# Designing a minibinder against a HicB antitoxin

How do you cover an oily patch of protein while satisfying the charges and exposed backbone around it? That is the problem posed by this site on a bacterial HicB family antitoxin, from a type II toxin-antitoxin system. Every structure here, and every gain, loss or lack of change, is a computational estimate rather than a measurement.

Target sequence: MKNIEMTAVFEPCDEGGFIAYVQEIPGINTQGETIEEAKENLADAVNLVFEEMRATIKKGRTSKLITQTMTFSF

Starting binder, 85 residues: SEEVEELKEEIEEFKKRSKKSFKQFKELLEDIIEEILEENPELRDDEEFIRDMKEVMQFYLNQFERNIERSLERMEEELEELEQQ

The predicted pose of the binder on its target:
Amino acid sequence: MKNIEMTAVFEPCDEGGFIAYVQEIPGINTQGETIEEAKENLADAVNLVFEEMRATIKKGRTSKLITQTMTFSF
Amino acid sequence: SEEVEELKEEIEEFKKRSKKSFKQFKELLEDIIEEILEENPELRDDEEFIRDMKEVMQFYLNQFERNIERSLERMEEELEELEQQ
């Protein structure tokens, strides 16, 4: 089992609950009604990102990675 | 001020922690590559396959490092704002 130390941030929401994210990995944002729930959801999200990294490494990405800039309007 | 000195210490602690986190992340990715080769031992002699995996690993290492740099930039900007008050 591999260990990595990262900084989790928990931000309370005005309507209740918490948003959680990791400082070192932007783009992972989760939520929960309690800090414990947000923490569990954050750990699950981080694990999924690492499983995606493992799959991408195994593919040995060459010419098949397609990246695009997308604009999202809100 | 006390707030300025506290933020300077936080920045230095983040720098130290980030170096450790980067080393841990790199070791994790290297272990992933080794696990893949243990599961697929016929690929240990496939230099092109191994090179391709390491290129993906380097991509993730670069992203991790850029994220650390962005966090430090935000902290340093906050410090500059405090010093101007």
């Amino acid at each position: 089992m591999k260990n990595i130390e990262m900084t989790a941030v928990f931000e309370p929401c005005d309507e209740g609950g918490f948003i959680a994210y990791v400082q070192e990995i932007p783009g992972i944002n989760t939520q929960g009604e309690t800090i414990e729930e947000a923490k569990e959801n954050l750990a699950d999200a981080v694990n999924l990102v690492f499983e995606e990294m493992r799959a991408t490494i195994k593919k040995g990405r060459t010419s098949k990675l397609i990246t695009q800039t997308m604009t999202f309007s809100f | 001020s006390e707030e300025v000195e506290e933020l300077k210490e936080e920045i230095e602690e983040f720098k130290k922690r980030s170096k450790k986190s980067f080393k841990q992340f790199k070791e994790l990715l290297e272990d992933i590559i080794e696990e893949i080769l243990e599961e697929n031992p016929e690929l240990r002699d496939d230099e092109e396959f191994i090179r391709d995996m390491k290129e993906v690993m380097q991509f993730y290492l670069n992203q991790f490092e850029r994220n650390i740099e962005r966090s430090l930039e935000r902290m340093e900007e906050e410090l500059e704002e405090l010093e101007q008050q």

The binder lays helices 1 and 3 across target I4, F50, M53 and I57. Each variant alters the running best binder, and its substitutions carry forward only if it ranks better. Residues are the binder's unless marked as the target's.

## The hydrophobic patch and its borders

L29 grazes target I57, and D52 rests against target G60. What do L29Y and D52V do?

Prediction: The variant ranks far worse, with no reliable docking arrangement. Tyrosine may crowd the interface, or position 52 may need a polar residue; the effects cannot be separated.

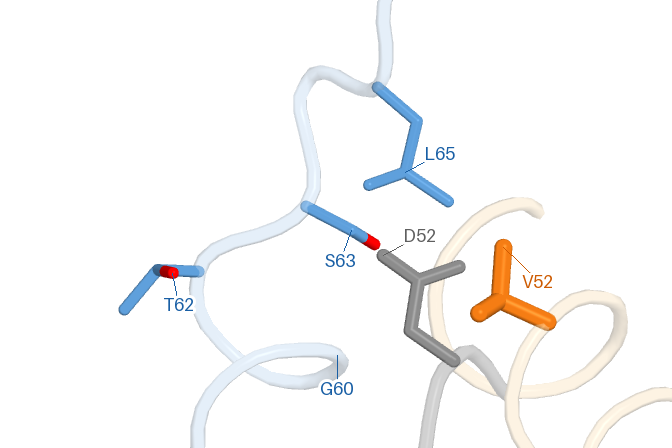
D52V near target G60, T62, S63 and L65, with the old side chain gray, the new orange and the target blue. In every panel, a dashed line is a polar contact in that particular model; the text counts only contacts that most of the models share.

L28 touches target K2 and F50, while K23, R44 and E69 have no stable partner. What about K23E, L28M, R44Q and E69K?

Prediction: The set is computed to be neutral. M28 contacts target I4 and F50 as F64 leaves target I4, perhaps an even trade. The other three remain unengaged.

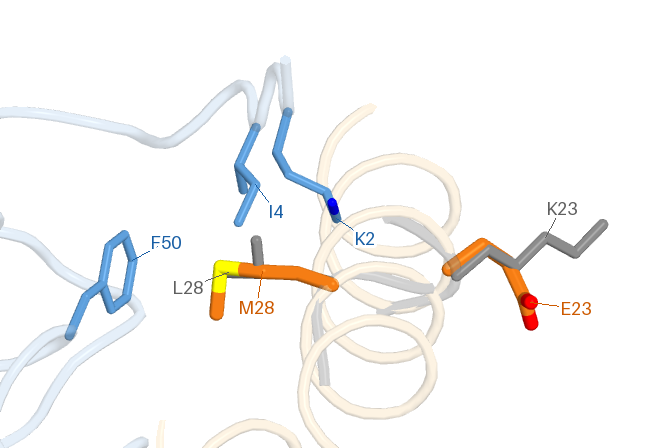
L28M and K23E with target K2, I4 and F50.

F25 nestles among target I4, F50 and M53. N67 touches target P26 and hydrogen-bonds to the target E24 backbone. How do F25Q and N67G fare?

Prediction: They rank far worse. Both new residues only skim the target. Glutamine probably suits the oily patch poorly, and glycine gives up the hydrogen bond and may loosen helix 3.

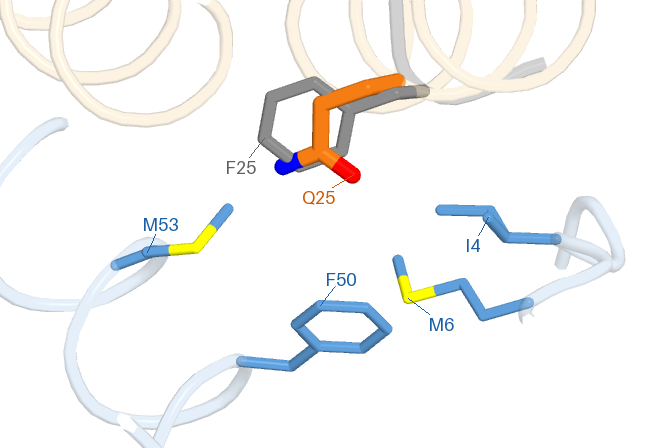
F25Q with target I4, M6, F50 and M53.

Alongside those F25 and N67 contacts, binder M53 meets target I57, and F64 meets target I4 and E24. What follows from F25E, M53Q, F64I and N67A?

Prediction: The combination is computed to be strongly unfavorable, and the binder's placement becomes uncertain. A charge facing the hydrophobic patch is one plausible cause among several.

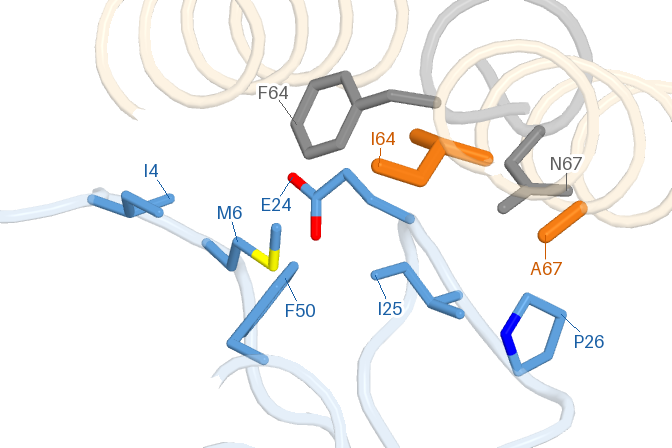
N67A and F64I with target I4, M6, E24 and P26.

E35 forms a salt bridge with target R54, and F64 lies against target I4 and E24. What happens with E35A and F64A?

Prediction: This ranks far worse, yielding no dependable complex. Alanine can replace neither a charge nor a broad ring, so either loss could contribute.

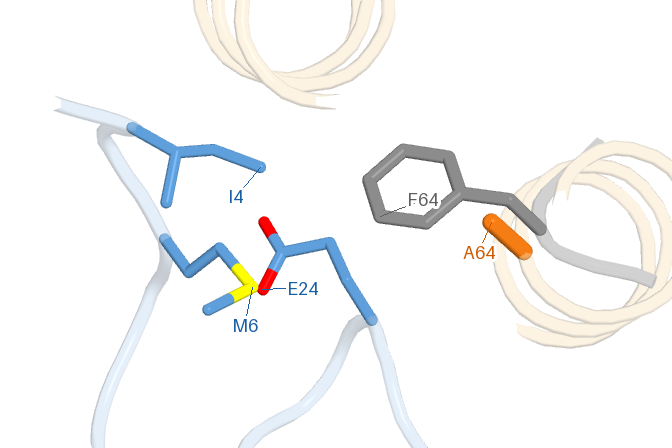
F64A laid onto the earlier design's pose, with target I4, M6 and E24.

## Along the target helix and its flanks

F49, on helix 3, just reaches target K58. What does F49H do?

Prediction: It ranks better and becomes the running best. H49 hydrogen-bonds to the backbone of target K58 and rests on target K59. Helix ends expose carbonyl groups, which likely suits a ring that can donate a hydrogen bond.

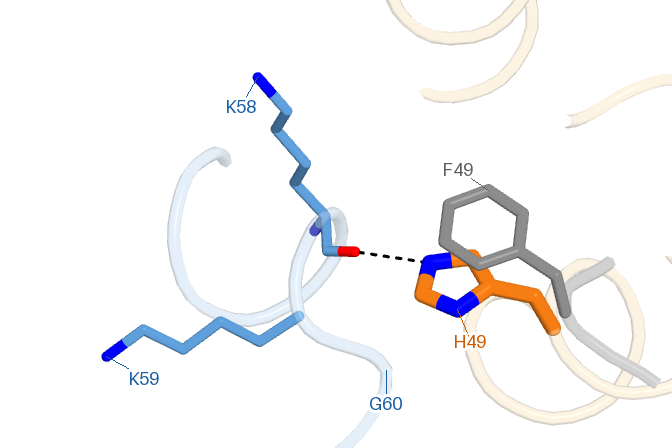
F49H with target K58, K59 and G60.

Y60 now covers target M53, T56 and I57 without its initial hydrogen bond to target T56, and E2 has no stable partner. How do E2R and Y60F compare?

Prediction: They are predicted to be harmless. R2 stays unengaged and F60 keeps the same neighbors, suggesting that the hydroxyl adds little here.

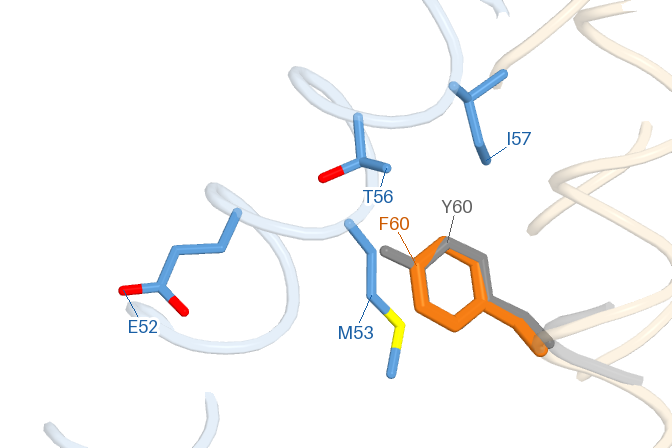
Y60F with target E52, M53, T56 and I57.

L28, I33 and E35 contact target F50, I57 and R54 respectively, while F64 spans target I4, M6 and E24. What of L28P, I33R, E35F and F64Y?

Prediction: The variant ranks far worse. R33 and F35 disengage, P28 shifts to target K2, and Y64 retains only target E24. Proline probably distorts helix 1, compounding the lost packing and salt bridges.

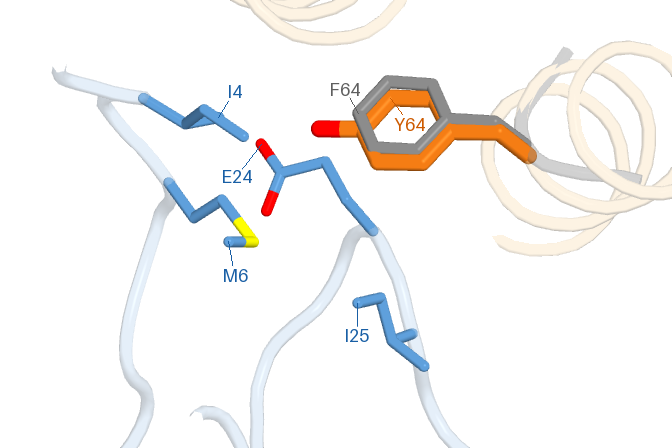
F64Y with target I4, M6, E24 and I25.

F59 leans on target T62, and E55 makes no lasting contact. What do E55R and F59A change?

Prediction: The ranking hardly moves. A59 loses its contact and R55 merely brushes target R61. Added packing, by K20 on target E5 and D52 on target R61, may compensate.

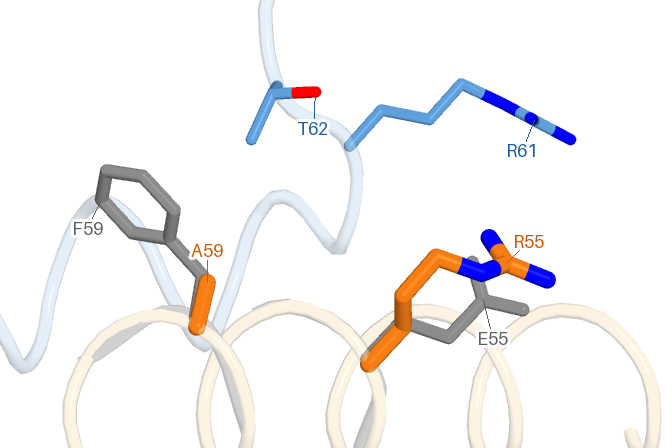
F59A and E55R with target R61 and T62.

E35 pairs with target R54, whereas I50 lacks a target partner. What is the effect of E35D and I50V?

Prediction: It is computed to be neutral. V50 remains unengaged and the shorter D35 scarcely reaches target R54, which I36 now touches. The salt bridge from position 35 seems dispensable.

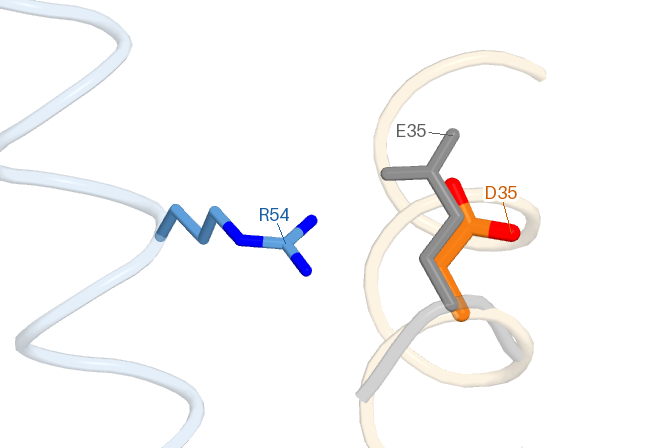
E35D with target R54.

## Around the target's N-terminal stretch

E13, on helix 1, has no persistent contact with the target. How does E13H fare?

Prediction: It ranks about the same, presumably because histidine finds no partner either.

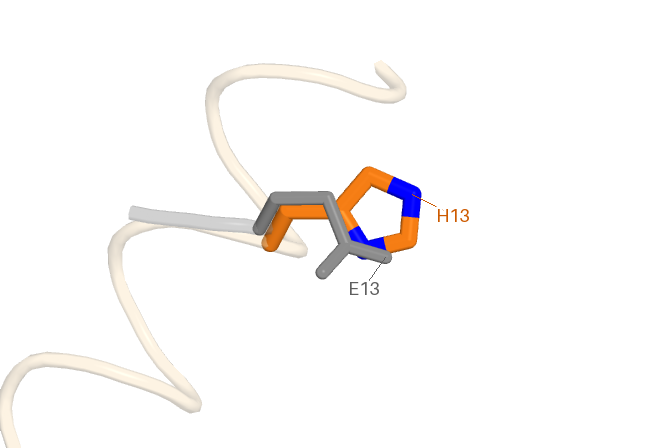
E13H, with no target residue close enough to draw.

R17 grazes target T7, L28 meets target F50, D52 meets target G60, and Y60 covers target M53, T56 and I57. What do R17V, L28M, D52N and Y60H bring?

Prediction: The set is computed to be favorable, and all four join the running best. V17 touches target E5, M28 adds target I4, and N52 stays on target G60. H60 hydrogen-bonds to target T56 while covering target M53 and I57. The added packing and polar pairing may both help, but no single substitution can be credited.

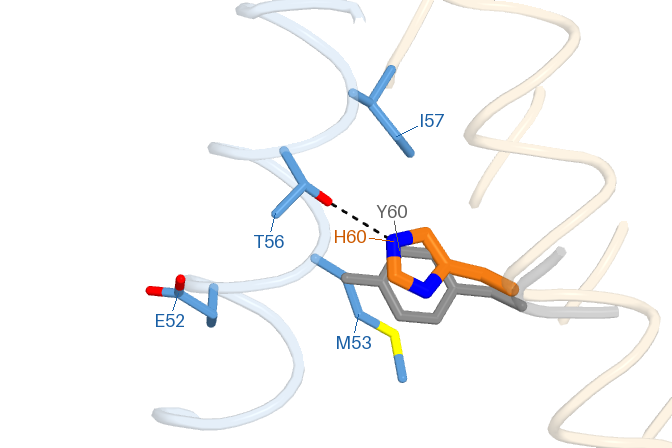
Y60H with target E52, M53, T56 and I57.

S21 hydrogen-bonds to the backbone of target E5. What happens with S21I?

Prediction: It is predicted to be harmful. I21 touches target E5, M6 and E24, but its side chain cannot form the bond. F14 also loses target T7, and M28 loses target I4, suggesting that the bulk displaces neighbors.

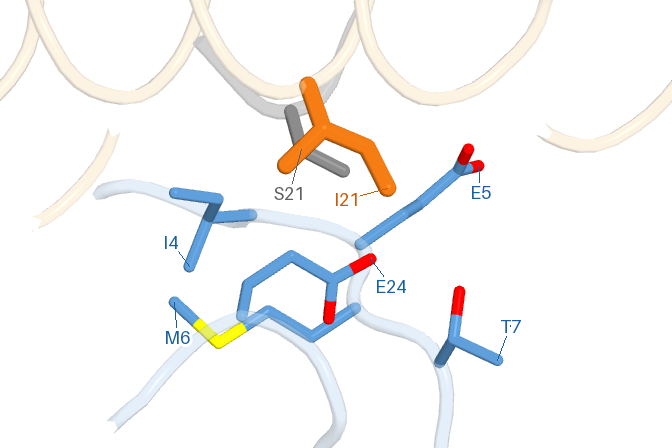
S21I with target I4, E5, M6, T7 and E24.

Start again from S21, bonded to target E5, and I33, resting on target I57. What about S21K and I33Y?

Prediction: The pair ranks worse. K21 gains a hydrogen bond to target T7 and a salt bridge to target E24, but the backbone bond goes, K20 loses its bridge to target E5, and Y33 disengages. Serine's close fit may be hard to replace, though I33Y could share the blame.

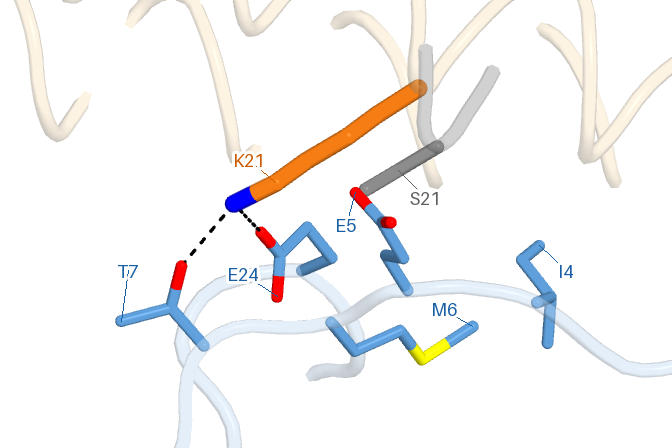
S21K with target I4, E5, M6, T7 and E24.

## Helix 2 and the central face

L43, on helix 2, has no regular target contact. What does L43F do?

Prediction: The effect is computed to be neutral. M28 picks up target K2, while F43 only brushes target K58, probably too lightly to matter.

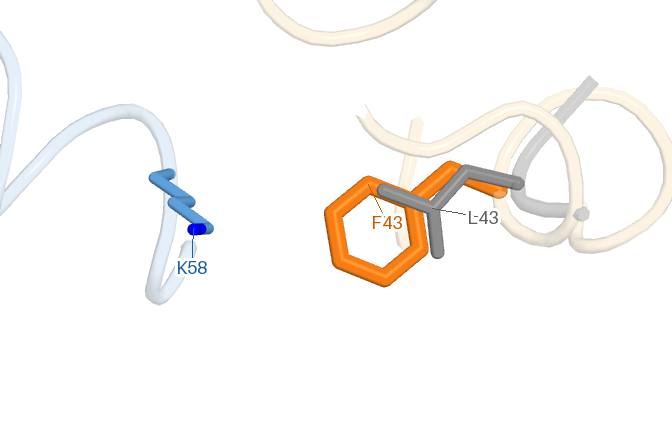
L43F with target K58.

F25 sits against target I4, F50 and M53, and S71 hydrogen-bonds to the target Q23 backbone. How do F25V and S71M fare?

Prediction: They rank better, and both enter the running best. V25 keeps target I4 and F50, M71 lies against target Q23, and M57 gains target I57. A smaller nonpolar residue may let the helices settle differently, although methionine could equally explain the gain.

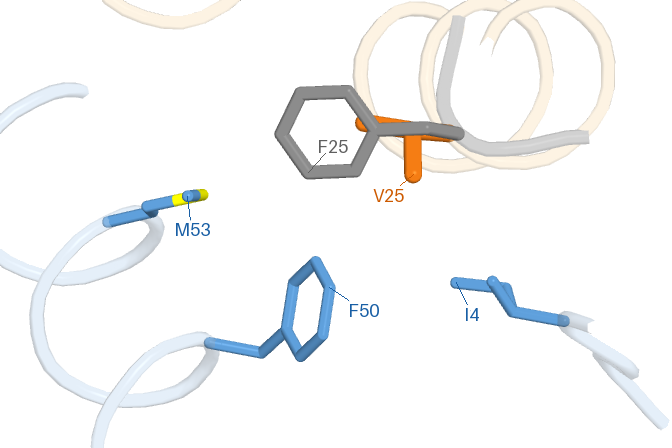
F25V with target I4, F50 and M53.

E35 now bridges target K2 and R54, and L43 remains unengaged. What do E35D and L43F do together?

Prediction: They are predicted to be harmless, and neither is kept. D35 and F43 only graze target R54 and K58 respectively, while I33 gains target I57. Again, the salt bridges appear expendable.

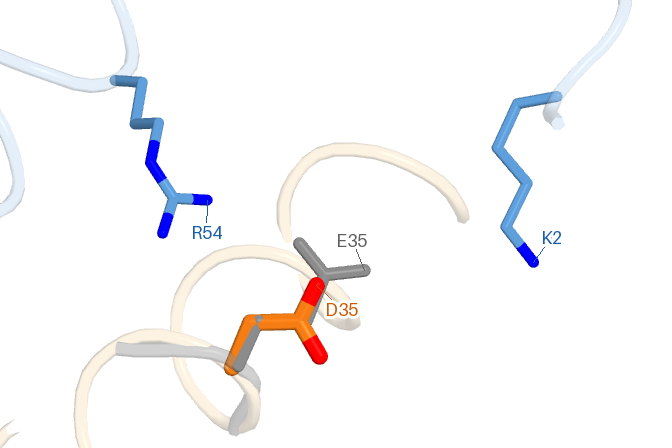
E35D with target K2 and R54.

## The whole interface

The overall best carries R17V, F25V, L28M, F49H, D52N, Y60H and S71M. It ranks far better than the start, and its interface is predicted with confidence.

Final sequence: SEEVEELKEEIEEFKKVSKKSFKQVKEMLEDIIEEILEENPELRDDEEHIRNMKEVMQFHLNQFERNIERMLERMEEELEELEQQ

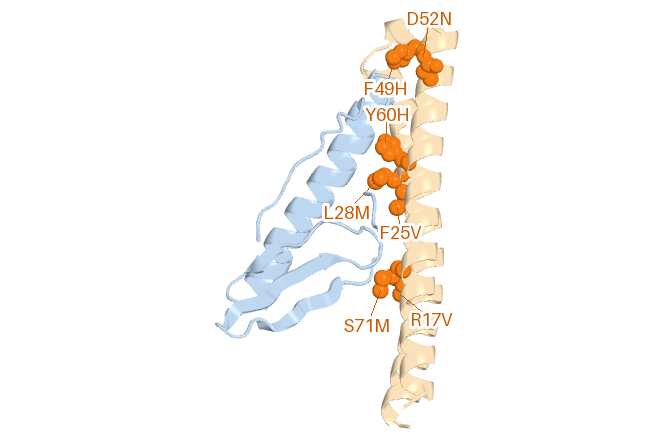
The final complex, target pale blue and binder pale orange, with side chains that differ from the start as orange spheres.

So what does this target want? The predictions favor a nonpolar center: V25 and M28 on target I4 and F50, binder I36, M53, V56 and M57 around target I57, and F64 on target M6. Position 25 need not be aromatic. Every variant replacing F64 ranks far worse, though each carries other substitutions too.

Around that center, they favor side chains that hydrogen-bond to the target backbone. Serine at 21 and histidine at 49 have the clearest support, each from a single substitution. H60, paired with target T56, is favored only as part of a group. Positions 35, 43 and 59 appear more forgiving.

The predictions argue against bulk at 21 and, less certainly because the substitutions come in groups, against polar residues at 25 and proline or glycine within the contacting helices.